# A nanobody against the copper chaperone CopZ

A leucine, set on a helix between two cysteines, marks this site on the copper chaperone CopZ from Bacteroidota. The site also takes in nearby strands and loops, and the binder is a nanobody.

Target sequence, possibly one domain of the protein: MKTKQYKTNINCLGCVEKVTPILNPLVGENNWEVNIRDKNKILTVTNENLNEPTLIEQIKKAGFNIETIK

Starting nanobody: QVQLQESGGGLVQPGGSLTLSCAASGYTSSIYAMGWFRQAPGKENEGVAAILTYYGRATYADSVKGRFTISRDNAKDTVYLRMNSLKPEDTAIYYCASSSRVGGINGSYDYWGQGTQVTVSS

Here is the predicted structure of the unmutated complex.
């Protein structure tokens, strides 16, 4: 089980609902959360087989910024 | 800052039903998700169900899908867990929890209630 975190600009509840149909198929509906109150809007993902390039690409296509945390 | 109060636990026969309630008070505007968790003796805490307070989207553990329903009263900061077709393995202390993050049952939860006992026994 791998946990990865990303800085994003997913900053509102409606924004989370927009990325939900992207996240659920890629990582599973229980395997992610967004802290919209954090200054970096951290997306946390827990998935053994995460296709990170696809995740990043599809989040950007939905209109959001996303970058890995070292 | 957030207080959670569970109620509705008790003793029930296998196949029976129970509805748990959880009332939130305090800084409830910070709550984006509420959930139900359970712990049986000698076992780890496990997530049962969670619901988003704004959009009402619910998620469930596989072990309870089709039997349990989480719901929320939009006019109040109260969530419910309707439990049907109860089995002895559902016996546990059930905890209500709240989160300022937007996620499901495996997310991070900030505040916890004191628990209510559910016992399923013949």
């Amino acid at each position: 089980m791998k946990t990865k975190q990303y800085k994003t600009n997913i900053n509102c509840l409606g924004c989370v609902e927009k990325v939900t149909p992207i996240l659920n198929p890629l990582v599973g509906e229980n395997n992610w959360e967004v802290n919209i109150r954090d200054k970096n809007k951290i997306l946390t993902v827990t998935n053994e087989n995460l296709n990170e390039p696809t995740l990043i690409e599809q989040i950007k296509k939905a209109g959001f910024n996303i970058e890995t945390i070292k | 800052q957030v207080q959670l109060q569970e109620s509705g636990g008790g003793l029930v026969q296998p196949g029976g039903s129970l509805t748990l309630s959880c009332a939130a008070s305090g800084y409830t505007s910070s709550i984006y998700a509420m959930g139900w968790f359970r712990q049986a003796p000698g076992k780890e805490n496990e997530g049962v169900a969670a619901i988003l307070t704004y959009y009402g989207r619910a998620t469930y553990a596989d072990s309870v899908k089709g039997r349990f329903t989480i719901s929320r009263d939009n006019a109040k900061d109260t969530v419910y867990l309707r439990m049907n077709s109860l089995k002895p393995e559902d016996t546990a202390i059930y905890y209500c929890a709240s989160s300022s993050r937007v996620g499901g049952i495996n997310g991070s939860y900030d505040y916890w209630g004191q628990g209510t006992q559910v016992t399923v026994s013949s």

Every structure here, and every verdict on whether an edit helps, harms or preserves binding, is computed rather than measured. Numbering runs sequentially along each chain and follows no antibody scheme. All edits are to the binder, and each mutant is built on and compared with the current lead, initially the starting design.

## The target's loop, helix and strand

Q: With Ile105 to Arg, would the binder hold the target more firmly?

A: No, it is predicted to hold far less firmly. In CDR3, Ile105 rests against the target's loop residue Asn30 and hydrogen-bonds to it through its backbone. The mutant has no reliable placement on the target, perhaps because a long, charged side chain fits poorly where a compact, nonpolar one sat.

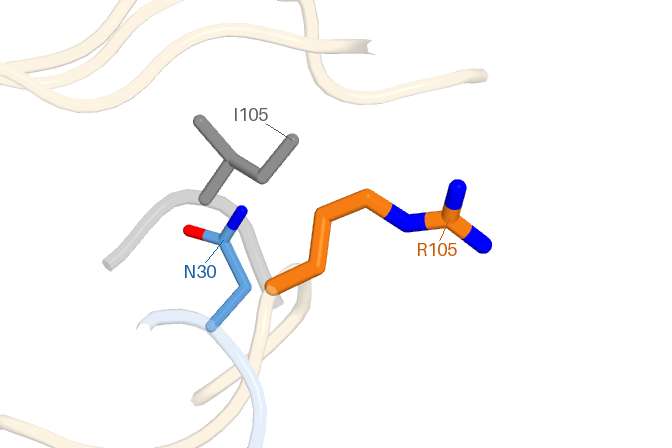
Ile105 to Arg, overlaid on the earlier design's pose, with the old side chain gray, the new one orange and target Asn30 blue. In every panel, a dashed line is a polar contact in that particular model; the description keeps to bonds found in a majority of the models.

Q: Is Tyr55 to Phe an edit I'd regret ordering?

A: Not really; predicted binding is about the same. In CDR2, Tyr55 lies against Leu13, Gly14 and Glu17 on the target's helix. Phe loses touch only with Gly14, suggesting that the hydroxyl adds little. The current lead keeps Tyr.

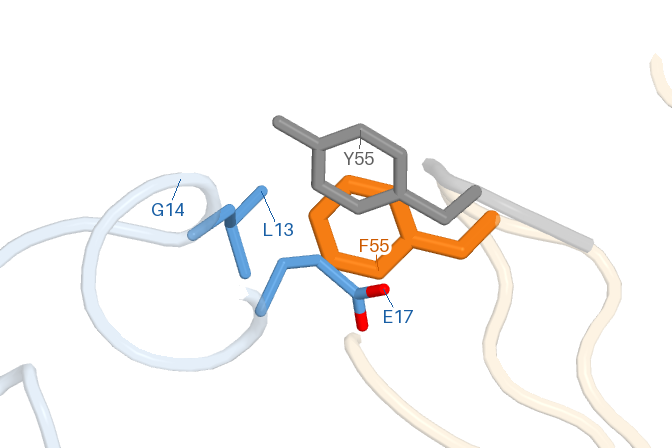
Tyr55 to Phe, with target Leu13, Gly14 and Glu17.

Q: Would Arg101 to Thr make binding worse or better?

A: Worse, by prediction. Arg101 in CDR3 lies along the target's strand at Glu33 and Asn35, forming a salt bridge with Glu33. The mutant's position is uncertain, but Thr plausibly lacks the reach and charge for this job.

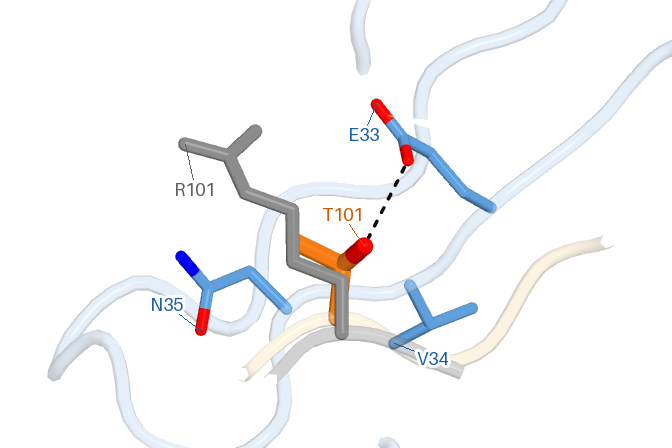
Arg101 to Thr, with target Glu33, Val34 and Asn35.

Q: Would Tyr55 to Arg tighten the binder's grip?

A: Yes, the predicted grip is firmer. Arg gives up the ring's contacts with target Leu13 and Gly14 but forms a salt bridge with Glu17. The binder's neighboring Tyr54 also gains packing and a hydrogen bond with Glu17. Pairing with this acid seems worth more than the ring was, and the mutant becomes the current lead.

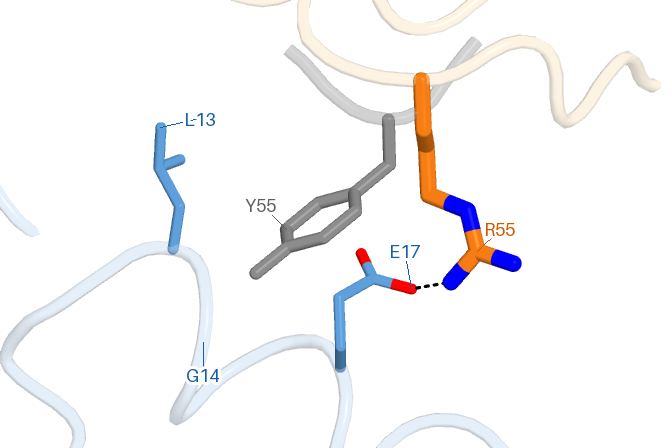
Tyr55 to Arg, with target Leu13, Gly14 and Glu17.

Q: Would I regret ordering Arg101 to Ser together with Gly107 to Tyr?

A: Probably; predicted binding is much worse. Ser cannot reproduce Arg101's salt bridge to target Glu33, while Tyr adds bulk where CDR3's Gly107 only grazes that residue. No dependable complex emerges, and either edit could be responsible.

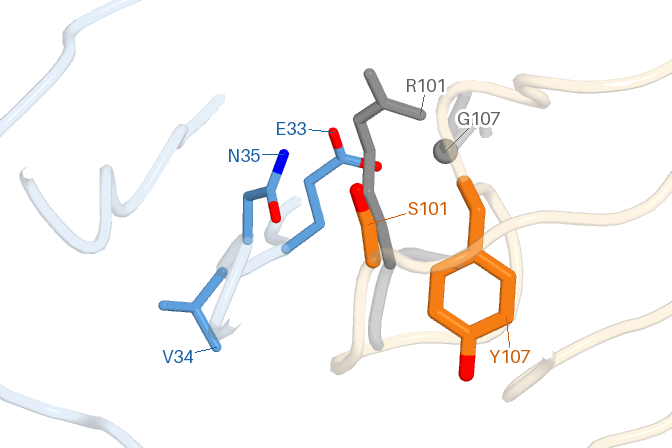
Arg101 to Ser and Gly107 to Tyr, with target Glu33, Val34 and Asn35.

## Around the target's Leu13

Q: Does Tyr32 to Trp help or hurt?

A: It is predicted to hurt badly. In the current lead, CDR1's Tyr32 nestles against target Leu13, Ile36 and Arg37 and hydrogen-bonds to Arg37. The Trp mutant cannot be placed with confidence. Its larger ring may not fit the same space.

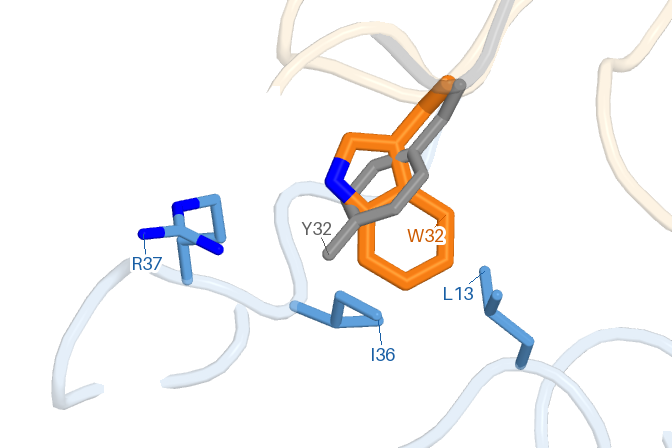
Tyr32 to Trp, overlaid on the earlier design's pose, with target Leu13, Ile36 and Arg37.

Q: Had Tyr54 to Trp been chosen, would the hold be firmer?

A: No, the modelled hold is weaker. CDR2's Tyr54 touches target Leu13 and Glu17 and hydrogen-bonds to the latter. Trp keeps only the Leu13 contact, so covering the leucine appears to be just part of this position's job.

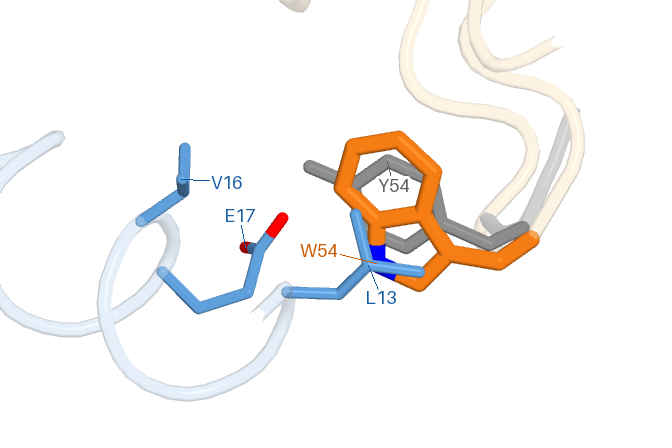
Tyr54 to Trp, with target Leu13, Val16 and Glu17.

Q: Is Tyr32 to Lys an order I'd come to regret?

A: Probably; binding is expected to fall sharply. The ring that meets target Leu13 and Ile36 is gone, and a positive charge could land near Arg37. Both may matter, though the mutant's arrangement is too uncertain to tell.

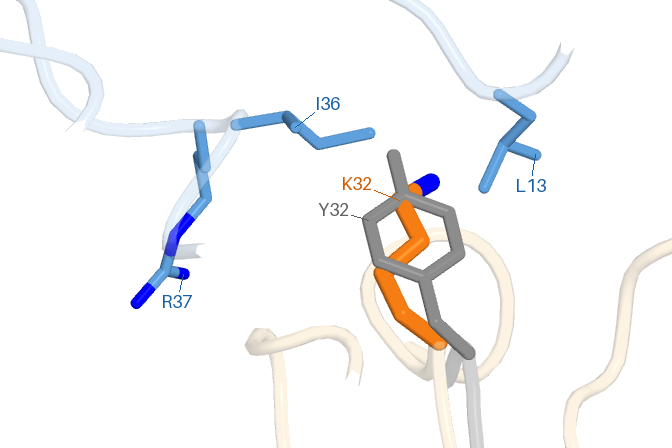
Tyr32 to Lys, with target Leu13, Ile36 and Arg37.

Q: Would Tyr32 to Ser leave the binder better or worse off?

A: Far worse off, as computed. Ser retains a hydroxyl but has no ring to span target Leu13, Ile36 and Arg37, and no trustworthy pose results. With larger, charged and smaller replacements all faring poorly, the spot seems to need Tyr's particular size and shape.

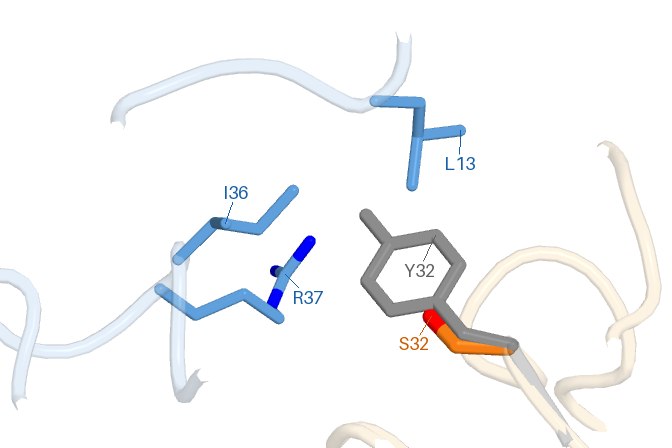
Tyr32 to Ser, overlaid on the earlier design's pose, with target Leu13, Ile36 and Arg37.

## The target's glutamates

Q: Would Thr59 to Gln with Arg101 to Asn give a firmer hold?

A: No, the predicted hold is far weaker. CDR2's Thr59 touches target Glu29 and hydrogen-bonds to Asn30, while Arg101 pairs with Glu33. The mutant has no settled pose. The loss fits the earlier shortenings of Arg101, but Gln59 may share the blame.

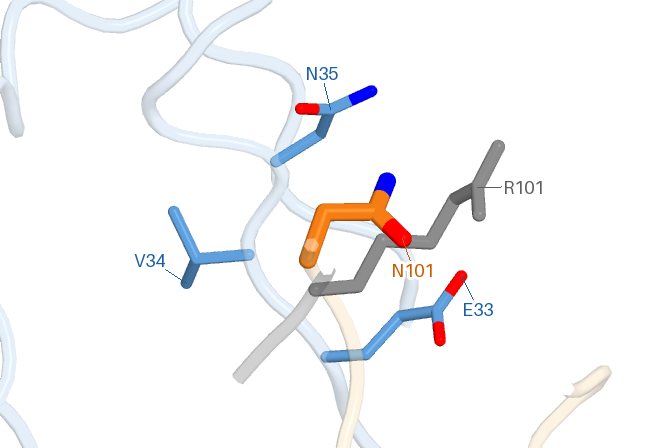
Arg101 to Asn, overlaid on the earlier design's pose, with target Glu33, Val34 and Asn35.

Q: Binding-wise, would I regret Arg55 to Met?

A: Probably; the prediction is much worse. Met is long and flexible but cannot replace the salt bridge to target Glu17, and the binder's placement becomes doubtful. Since uncharged Tyr and Phe also trail Arg here, charge is the likely advantage.

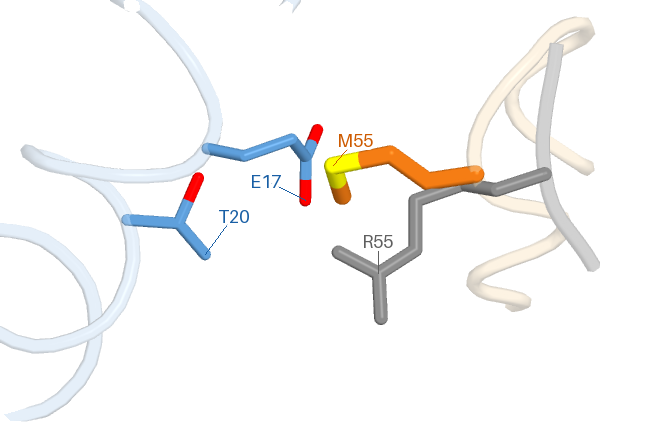
Arg55 to Met, overlaid on the earlier design's pose, with target Glu17 and Thr20.

Q: Hypothetically, would Ala33 to Arg make binding worse or better?

A: Much better, according to the prediction. The binder's Ala33, in CDR1, has no consistent contact, whereas Arg forms a salt bridge with the target's Glu33. In CDR3, Gly104 and Asn106 gain backbone-to-backbone hydrogen bonds with target Trp32 and Asn30, respectively. Asn106 stops packing against Asn30, and Ser108 loses its side-chain hydrogen bond to Glu33. The new charge pair may help seat CDR3 along the strand. This mutant becomes the current lead.

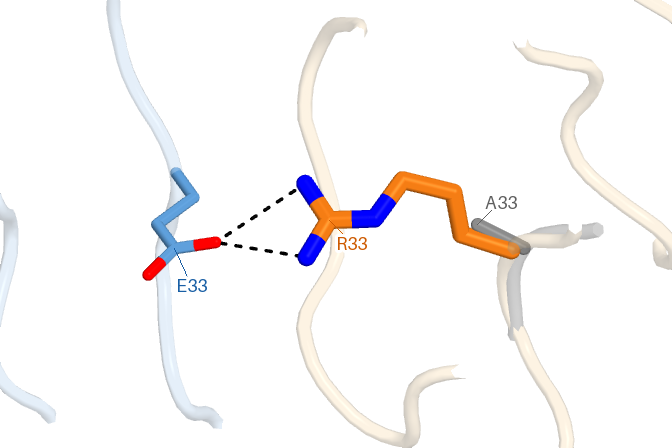
Binder Ala33 to Arg, with target Glu33.

## Along the target's strand and its flanking loops

Q: With Ser100 to Asp and Asn106 to Arg, would the binder hold on more firmly?

A: Yes, it is predicted to. Both positions lie in CDR3. Ser100 only brushes target Arg37, while Asp settles against it, a plausible charge match although no salt bridge appears. Arg106 keeps the backbone pairing with target Asn30, trades a further hydrogen bond there for one to Asn31, and reaches Thr46. The binder's Arg101 also gains contact with target Val34. Neither edit can be credited alone, and both pass into the current lead.

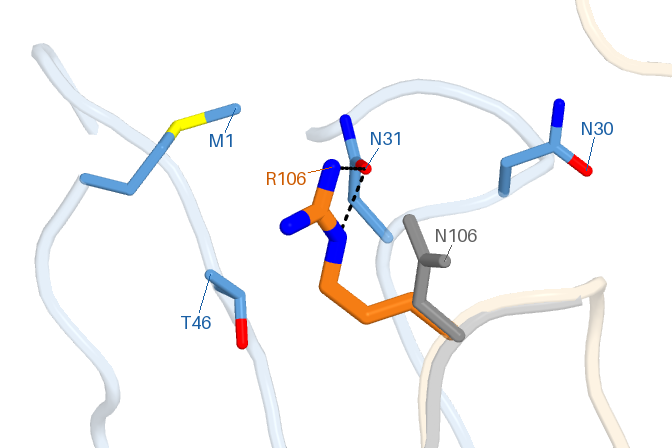
Asn106 to Arg, with target Met1, Asn30, Asn31 and Thr46.

Q: Would ordering Val102 to Arg be cause for regret?

A: Probably; modelled binding drops steeply. CDR3's Val102 sits against target Val16 and pairs its backbone with Val34. The mutant yields no convincing pose, perhaps because this nonpolar spot cannot accommodate a large, charged group.

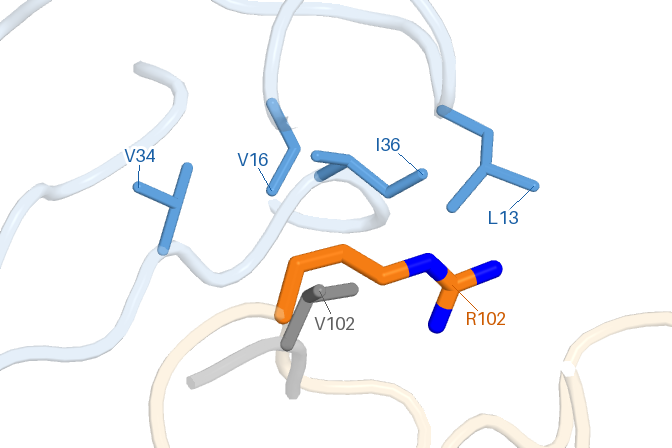
Val102 to Arg, with target Leu13, Val16, Val34 and Ile36.

Q: Would Tyr54 to Ile plus Val102 to Ala improve or worsen binding?

A: The pair is predicted to worsen it greatly. Ile54 keeps target Leu13 but, like Trp before it, loses the packing and hydrogen bond with Glu17. Ala102 retains the contacts with target Val16 and Val34, though it may fill the space less well. The binder's Arg57 newly touches target Thr20. Losing the Glu17 contacts is a plausible cause, but the edits cannot be separated.

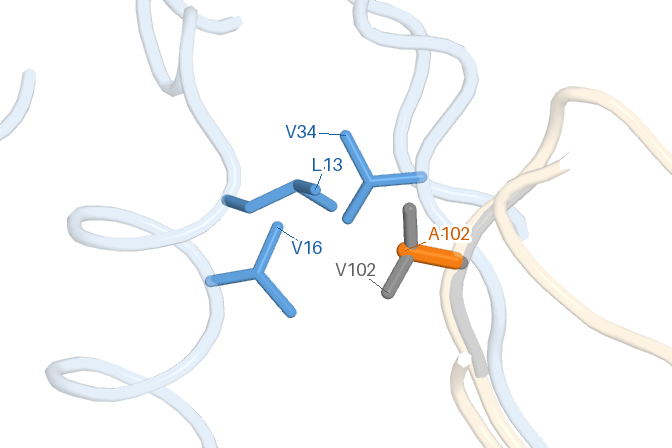
Val102 to Ala, with target Leu13, Val16 and Val34.

Q: Would Ser30 to Gln with Gly107 to His strengthen the hold?

A: No, the expected hold is far weaker. The binder's Ser30, in CDR1, only skims target Arg37, as Gly107 does Glu33. The mutant has no reliable placement, and such faint contacts do not explain the loss.

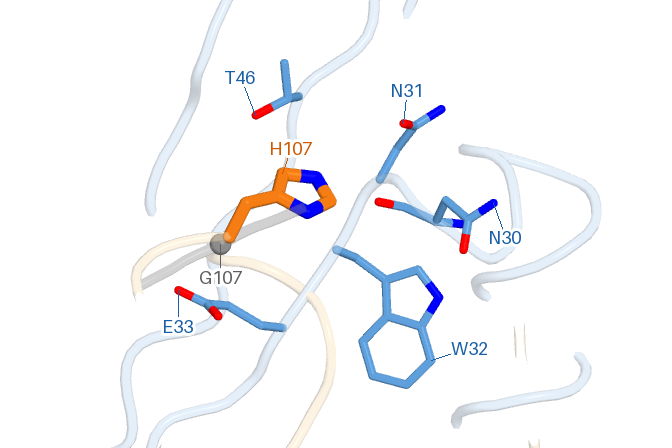
Gly107 to His, overlaid on the earlier design's pose, with target Asn30, Asn31, Trp32, Glu33 and Thr46.

## What this target wants

The best design carries Ala33 to Arg, Tyr55 to Arg, Ser100 to Asp and Asn106 to Arg. It is predicted to bind far better than the start, with a confidently modelled interface.

Final nanobody: QVQLQESGGGLVQPGGSLTLSCAASGYTSSIYRMGWFRQAPGKENEGVAAILTYRGRATYADSVKGRFTISRDNAKDTVYLRMNSLKPEDTAIYYCASSDRVGGIRGSYDYWGQGTQVTVSS

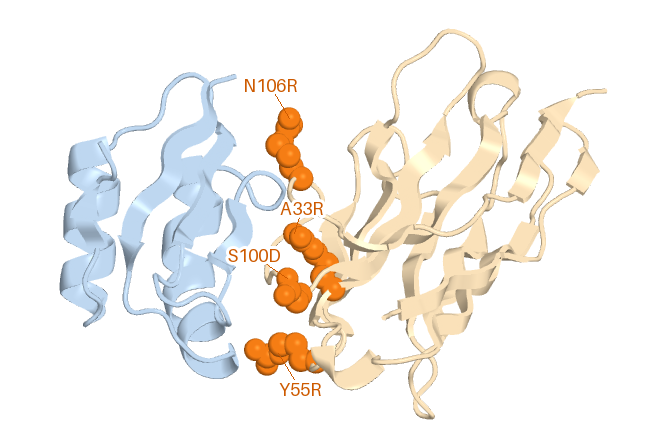
The final complex, with the target pale blue, the binder pale orange and the side chains that differ from the start as orange spheres.

The predictions favor positive charges placed against the target's glutamates: binder Arg55 and Arg57 at Glu17, Arg33 at Glu33, and framework Lys65 at Glu29. They also favor tyrosines around target Leu13, with binder Tyr32 hydrogen-bonding to Arg37 and Tyr54 to Glu17.

In CDR3, they favor compact, nonpolar Val102 and Ile105, along with backbone pairing to target Asn30, Trp32 and Val34. Asp100 and Arg106 are supported as a pair. Position 101 appears to need a long side chain: in the final model its Arg lies along target Glu33, Val34 and Asn35, though without the earlier salt bridge.

The predictions argue against replacing Tyr32 or Tyr54, shortening Arg101, removing the charge at 55, or putting Arg at 102 or 105. Enlarging Gly107 is also suspect, although it is only tried alongside other edits.